# Mutating a helical minibinder against a PIN domain protein

The site on this target, a PIN domain-containing nucleotide-binding protein from Geminocystaceae, mixes leucines and aromatic rings with aspartates, histidines and polar backbone. A binder has to cover the nonpolar surface without burying polar groups that have no partner.

Target sequence: MFLVVDANILIGELLRKRGQEIILNPMLTLYVSERVFSEANYELDKRVNFMIQQKRLTQNEGKKRLGDAKLIVESLNMVIFSDYQHLENHAKNLIPRDLNDWETVAISILLDVDIWTKDSDFIGCGRATWTTDTLIYLINANLLTI

Starting binder, 66 residues: MSEEEIEAMIKGIKSIMRSLQKNFKYQLKKLLESDDEDNDEQIKQLTENFKAQYDRLQKRLQKLQQ

Backbone model:
């Protein structure tokens, strides 16, 4: 199953063990924009450092969690900006409620892949969307159909 | 869609296909040079994922070029 992942999903799921297991599931082939790739790297550092500062994680726990999450990000199929930038105006017209998500829509169009998101701003963009819960249901249903 | 927009999509897809090949070669080399004795399943999965993506993009490219 081929998907492009929005920033909110990627960053949120990378900090959760079950989220990492879904991302690494061999049934899924995941694309991310260059912007989402860069944002994930920046936000992961920031959130893990904040958790250490708040004493929610030890420094060793934070280093391991950050290392694991970054290895997963490096394994994703990143699409460089120059490959999809020509779709900017078209994609922005499809998501008037959140123009910051245009790059995810552009990659969905370019590669003809569905969008993994929880954001209602993608409703009516003309692309099929999947939530994490719907992906889990699909993965579990395939395990039961054997 | 204009002829210019279609050409830009074709260029973008070709660039992605080149990047997939480069990444596949890099990852395959790392697995072949690794000390892990049970790399065969990882090599199989890596190869299957690459072929699935490449073949899919090749079909999409053919439709855009008709």
């Amino acid at each position: 199953m081929f998907l492009v992942v929005d920033a909110n999903i990627l960053i949120g799921e990378l900090l959760r063990k079950r989220g990492q297991e879904i991302i690494l599931n061999p049934m899924l082939t995941l694309y991310v924009s260059e912007r989402v790739f860069s944002e994930a790297n920046y936000e992961l550092d920031k959130r893990v450092n904040f958790m250490i500062q708040q004493k929610r994680l030890t420094q060793n726990e934070g280093k391991k969690r950050l290392g694991d999450a970054k290895l997963i990000v490096e394994s994703l199929n990143m699409v460089i900006f120059s490959d999809y930038q020509h779709l900017e105006n078209h994609a922005k017209n499809l998501i008037p409620r959140d123009l910051n998500d245009w790059e995810t829509v552009a990659i969905s169009i370019l590669l003809d892949v569905d969008i993994w998101t929880k954001d209602s701003d993608f409703i009516g963009c003309g692309r099929a969307t999947w939530t994490t819960d719907t992906l889990i249901y699909l993965i579990n249903a395939n395990l039961l159909t054997i | 869609m204009s002829e210019e927009e279609i050409e830009a999509m074709i260029k973008g897809i070709k660039s992605i296909m080149r990047s997939l090949q480069k990444n596949f070669k890099y990852q395959l080399k790392k697995l072949l040079e690794s000390d892990d004795e049970d790399n065969d399943e990882q090599i199989k999965q890596l190869t299957e994922n690459f072929k699935a993506q490449y073949d899919r993009l090749q079909k999409r490219l053919q439709k855009l070029q008709q």

All structures and effects here are computed, and none is confirmed by experiment. Each round mutates the template, meaning the best design so far, and is judged against it.

## Round 1: G12->A

With the template as the baseline, G12->A leaves predicted affinity about level. G12, in the binder's first helix, only grazes the target's D83, while alanine rests against D83 and L110. There is room for a methyl group, but no clear gain, and glycine stays.

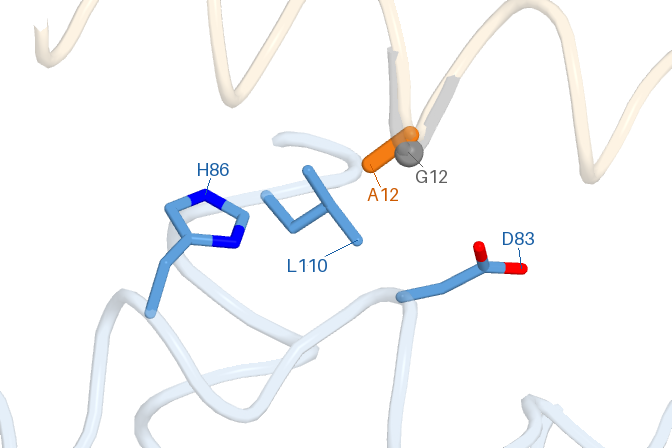
G12->A beside target D83, H86 and L110, with the old side chain in gray, the new one in orange and target residues in blue. Only one of the repeated predictions is pictured each time, with dashes for its possible hydrogen bonds; the text follows the consensus of the predictions, so the two can differ.

## Round 2: R56->H

Computed for R56->H: essentially unaltered binding. In the binder's second helix, R56 lies against target F2 and hydrogen bonds to the backbone of L111 and D112. Histidine does both, suggesting that arginine's length and charge are dispensable. Contact with target L111 passes from binder R60 to L57, and the template is unchanged.

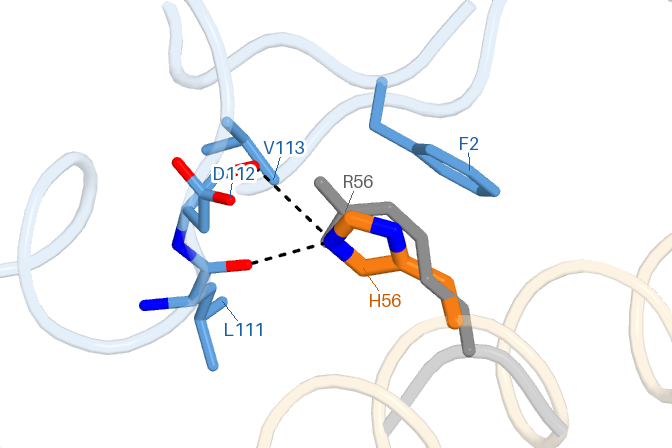
R56->H with target F2, L111, D112 and V113.

## Round 3: G12->W

The G12->W variant shows much poorer predicted binding and is dropped. Glycine's light touch on target D83 gives way to a complex that cannot be modelled with confidence. A gap that accepts alanine is probably too tight for an indole ring.

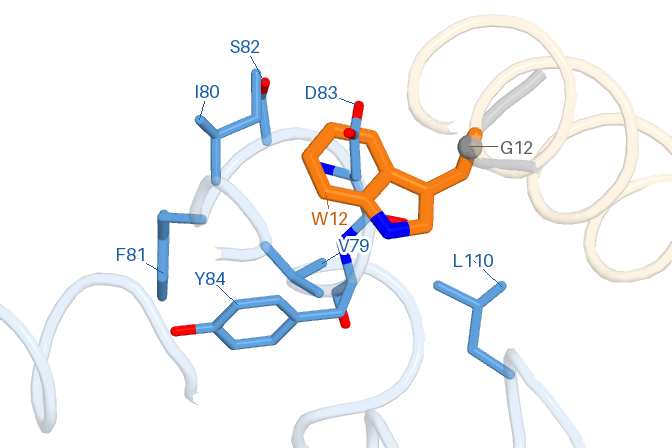
G12->W laid onto the template's pose, near target V79 to Y84 and L110.

## Round 4: R56->P

Relative to the template, R56->P sharply lowers predicted affinity and is rejected. Arginine's contacts with target F2, L111 and D112 disappear, proline finds no lasting partner, and the binder docks differently. Proline lacks the amide hydrogen that a helix needs, so a distorted second helix is a plausible cause.

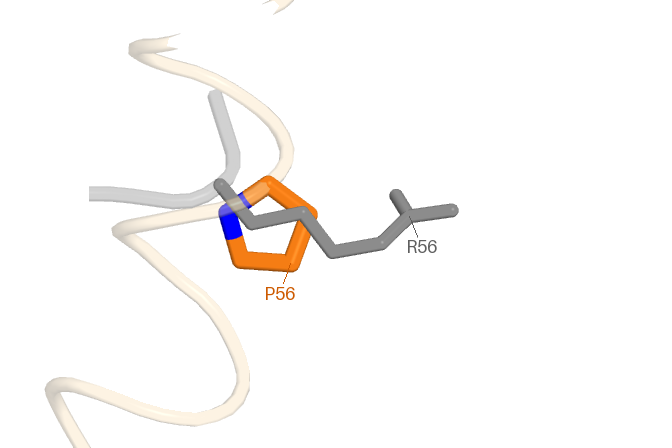
R56->P with the old binder laid onto the new pose, where no target residue is close enough to draw.

## Round 5: G12->D/R60->W

Computed for G12->D/R60->W: far weaker binding. No reliable pose emerges, and the pair is discarded. In the template, R60 of the second helix hydrogen bonds to the backbone of target I109 and L110 and lies along L110, L111 and D112. Tryptophan is ill suited to reproduce those bonds, while aspartate at binder position 12 would put a like charge beside target D83. Either could be responsible.

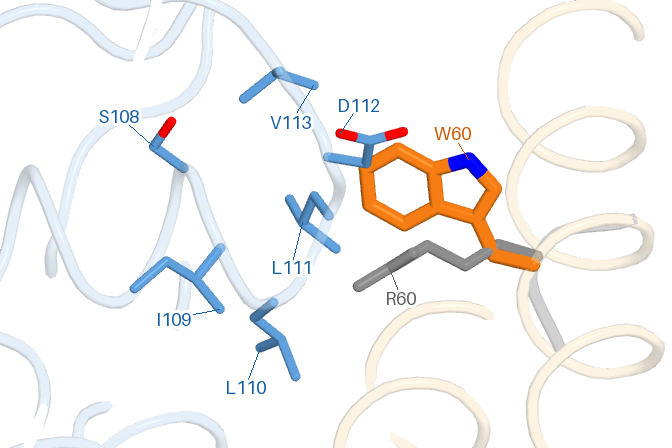
R60->W laid onto the template's pose, beside target S108 to V113.

## Round 6: I16->M/L57->A

The I16->M/L57->A variant shows much poorer predicted binding, and neither mutation is kept. Binder I16, in the first helix, sits against target V79, D83 and L111, and L57, in the second, brushes L111. The variant has no dependable pose. Flexible methionine may fit less snugly, or alanine may leave a hollow between the binder's helices.

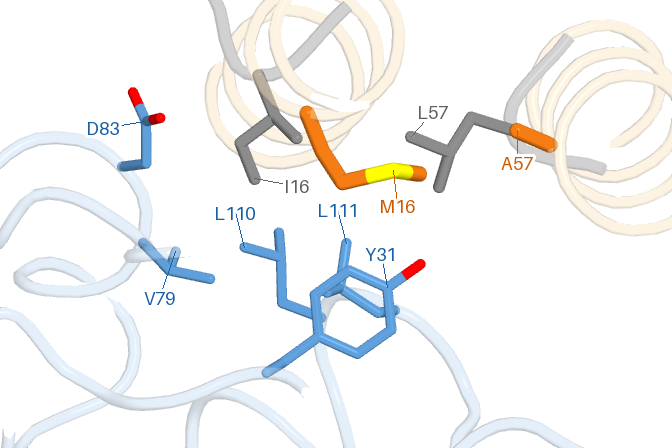
I16->M/L57->A with target Y31, V79, D83, L110 and L111.

## Round 7: I13->E/Q53->G

Against the template, I13->E/Q53->G greatly lowers predicted affinity and is set aside. Binder I13 covers target L110, whereas glutamate holds no stable contact. Binder Q53 meets T29 and hydrogen bonds to Y31 on the target's strands, whereas glycine only skims F2.

The binder shifts: its I16 reaches Y31 and its S19 and L20 reach N77, but A8, M9 and S15 lose their contacts with H86, L110 and D83, respectively. A charge facing leucine and a helix-weakening glycine are both plausible causes.

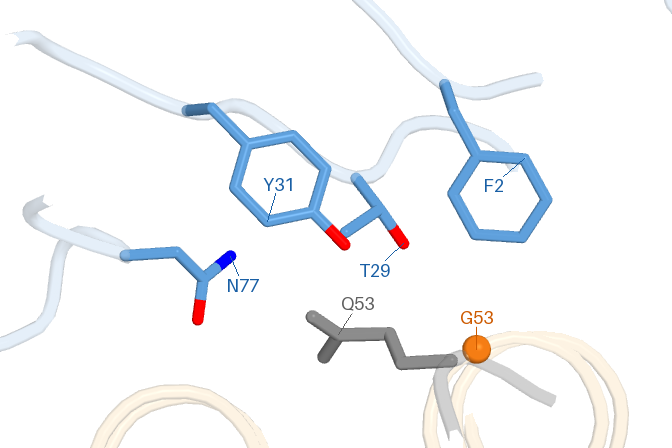
Q53->G with target F2, T29, Y31 and N77.

## Round 8: A52->S

Computed for A52->S: about the same binding. Both side chains sit in the second helix at the fringe of target F2. The added hydroxyl finds no partner on the target, and alanine is retained.

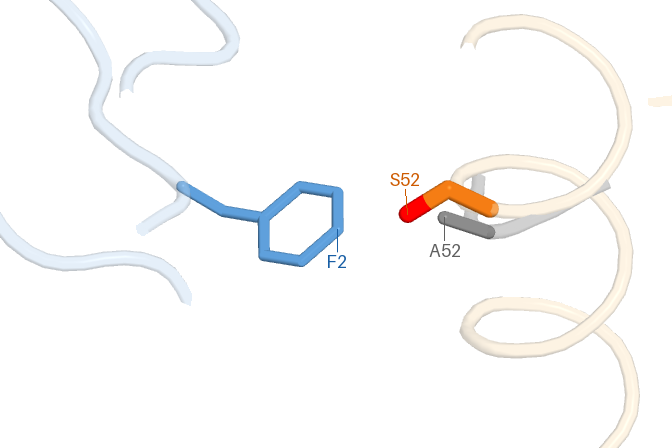
A52->S beside target F2.

## Round 9: G12->K/S15->N

The G12->K/S15->N variant shows far poorer predicted binding and is not adopted. Binder S15, in the first helix, hydrogen bonds to target D83, close to G12, but the variant's placement is too uncertain to assign contacts. Although lysine could in principle pair with D83, it may be too large here, or asparagine may miss serine's bonding geometry.

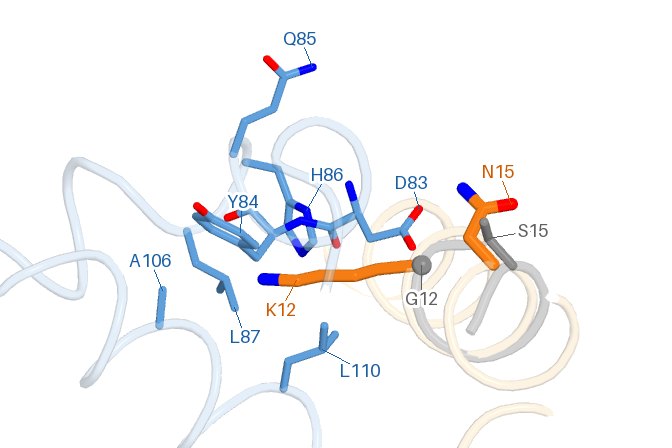
G12->K/S15->N laid onto the template's pose, near target D83 to L87, A106 and L110.

## Round 10: Q53->N

Compared with the template, Q53->N keeps predicted affinity near baseline. The shorter amide preserves the hydrogen bond to target Y31, adds one to N77, and leans on F2 in place of T29. This polar patch appears to accept either amide, and glutamine stays.

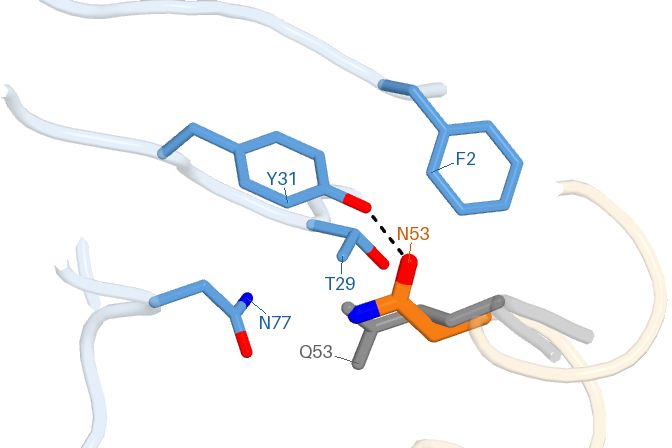
Q53->N with target F2, T29, Y31 and N77.

## Round 11: M1->F

Computed for M1->F: tighter binding. Methionine, in the loop at the binder's N-terminus, has no persistent contact with the target. Phenylalanine settles against L87, H90 and I109 on the target's helices. The rigid ring likely helps by covering a largely nonpolar patch that was left unused. This variant becomes the template.

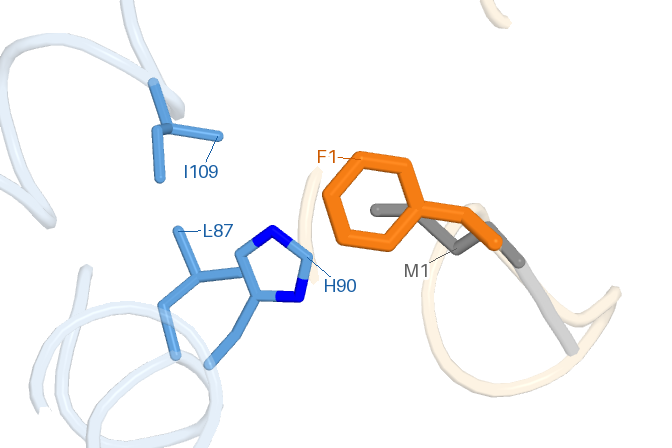
M1->F with target L87, H90 and I109.

## Round 12: A8->L

The A8->L variant shows essentially unchanged predicted binding. Alanine in the first helix already touches target H86, and leucine reaches nothing further. The extra bulk seems to add little, so the template keeps A8.

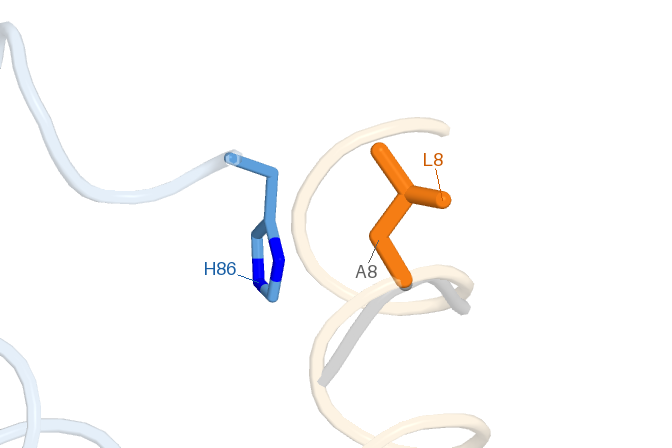
A8->L beside target H86.

## Round 13: A8->H/S15->Y

With the template as the baseline, A8->H/S15->Y steeply lowers predicted affinity and is rejected. Histidine adds a hydrogen bond to the existing contact with target H86. Tyrosine bonds to target D83 as serine does, bonds to the I80 backbone, and lies against V79, D83 and L111. These richer contacts do not explain the loss, but they belong to a different pose, so one or both rings may displace the binder from a better fit.

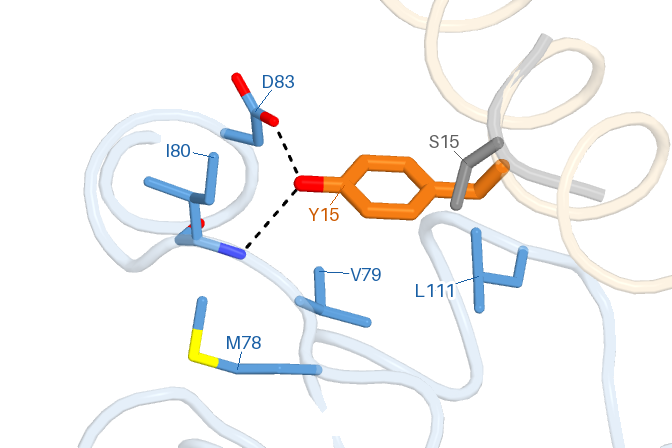
S15->Y with the old binder laid onto the new pose, near target M78, V79, I80, D83 and L111.

## Round 14: R56->H

Computed for R56->H, now on the template carrying M1->F: practically unaltered binding. Histidine again preserves arginine's contact with target F2 and its bonds to the L111 and D112 backbone, and binder L57 again meets L111. The result agrees with round 2, and arginine remains.

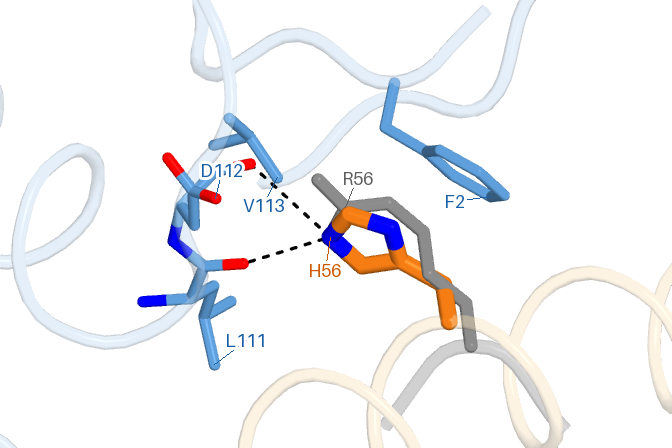
R56->H with target F2, L111, D112 and V113.

## Round 15: Q27->L

The Q27->L variant shows about the same predicted binding and is not carried forward. Neither residue at this first-helix position engages the target consistently, so the added hydrophobicity apparently has no target surface to cover.

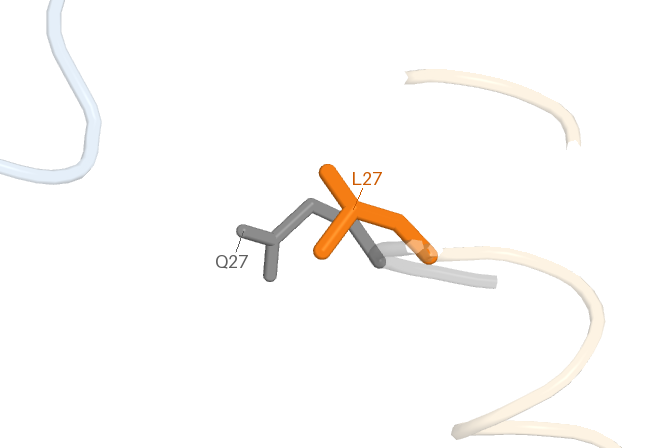
Q27->L, with no target residue near enough to draw.

## Round 16: L20->A/N23->L

Relative to the template, L20->A/N23->L raises predicted affinity. Both positions lie in the first helix. Residue 20 only grazes target N77 before and after, while leucine at 23 rests on S75 and N77, where asparagine has no stable contact. The second helix also gains: binder Q45 meets target P26, N49 hydrogen bonds to the P26 backbone, and Q53 reaches F2.

Leucine may supply new packing while alanine lets the binder settle closer, but neither is tested alone. Both enter the template.

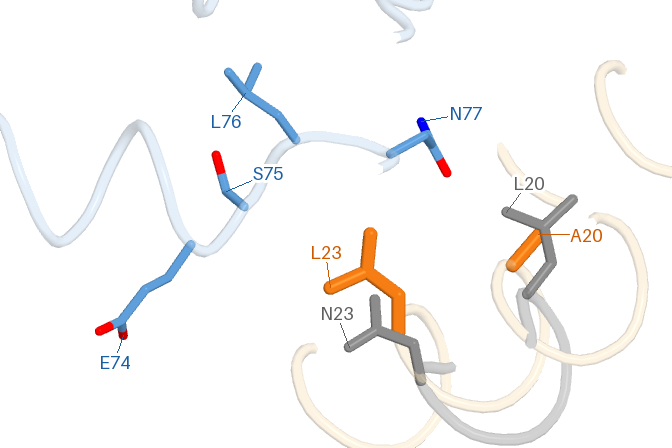
L20->A/N23->L with target E74, S75, L76 and N77.

## Round 17: R56->V

Computed for R56->V: roughly unaltered binding. Valine keeps the contact with target F2 but loses the bonds to the L111 and D112 backbone, which suggests that those bonds contribute little on balance. Binder R60 picks up target L111, and Q53 loses its packing against Y31. The template stands.

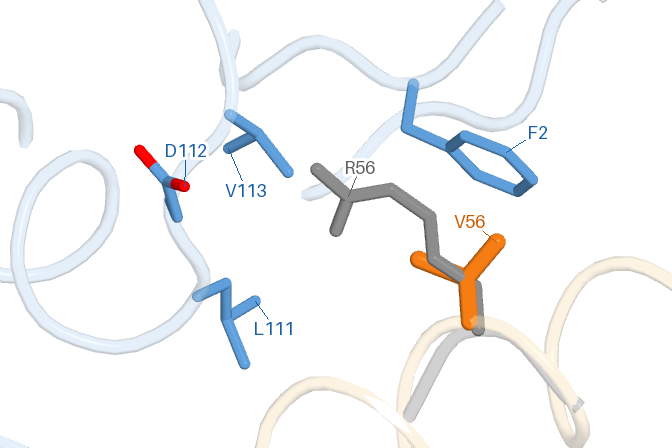
R56->V with target F2, L111, D112 and V113.

## Round 18: R56->F

The R56->F variant shows little change in predicted binding and is not kept. The ring gives up arginine's hydrogen bonds and lies against target F2 and V113, while binder I13 and R60 gain contact with L111. Nonpolar packing appears to serve here about as well as the polar interactions it replaces.

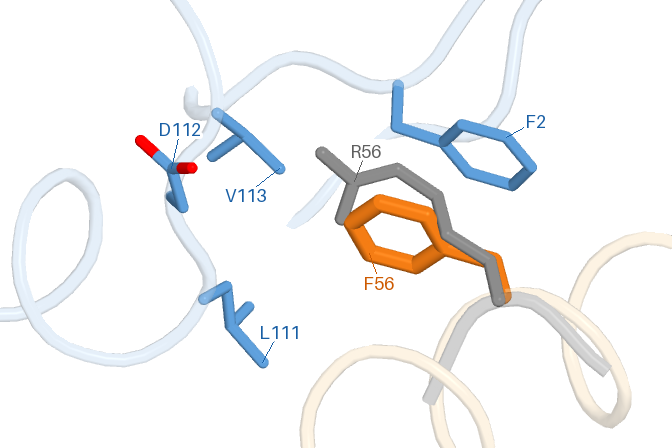
R56->F with target F2, L111, D112 and V113.

## Round 19: I13->E/L57->A

Against the template, I13->E/L57->A strongly lowers predicted affinity and is discarded. Binder I13 covers target L110, and L57 lightly touches Y31 and L111, but the variant cannot be placed reliably. Charge beside L110 or lost packing around position 57 could explain this. Each mutation also appears in an earlier unfavorable pair, yet neither is ever isolated.

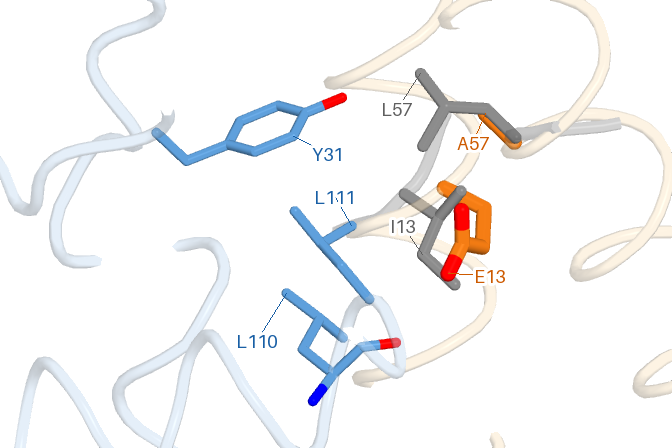
I13->E/L57->A laid onto the template's pose, near target Y31, L110 and L111.

## The best design

The best design carries M1->F/L20->A/N23->L. It is predicted to bind far better than the starting binder, with a confidently modelled interface.

Final sequence: FSEEEIEAMIKGIKSIMRSAQKLFKYQLKKLLESDDEDNDEQIKQLTENFKAQYDRLQKRLQKLQQ

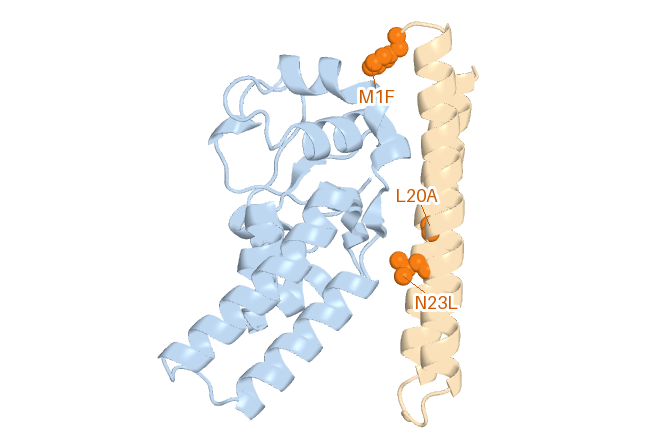
The final complex, with the target in pale blue, the binder in pale orange and side chains that differ from the start as orange spheres.

## What the target wants from a binder

The predictions favor a nonpolar center, with binder M9, I13 and I16 covering target H86, L110, V79 and L111, and A8 touching H86. Polar side chains border it: S15 bonds to target D83, R60 to the I109 and L110 backbone, and an amide at 53 to Y31 or N77. Mutations at 13, 15, 16, 57 and 60 are unfavorable in pairs, so the original residues are the cautious choice, though their individual importance is unresolved.

The predicted gains come from extending this interface at both ends. One end favors phenylalanine at binder position 1, against target L87, H90 and I109. The other favors A20 together with L23 near target S75 and N77, accompanied by binder Q45 and N49 reaching P26.

Binder position 56 accepts arginine, histidine, valine or phenylalanine, all of which touch target F2, while position 12 accepts glycine or alanine. The predictions argue against proline at 56 and bulk at 12 and, less certainly, against charge at 12 or 13 and rings introduced together at 8 and 15.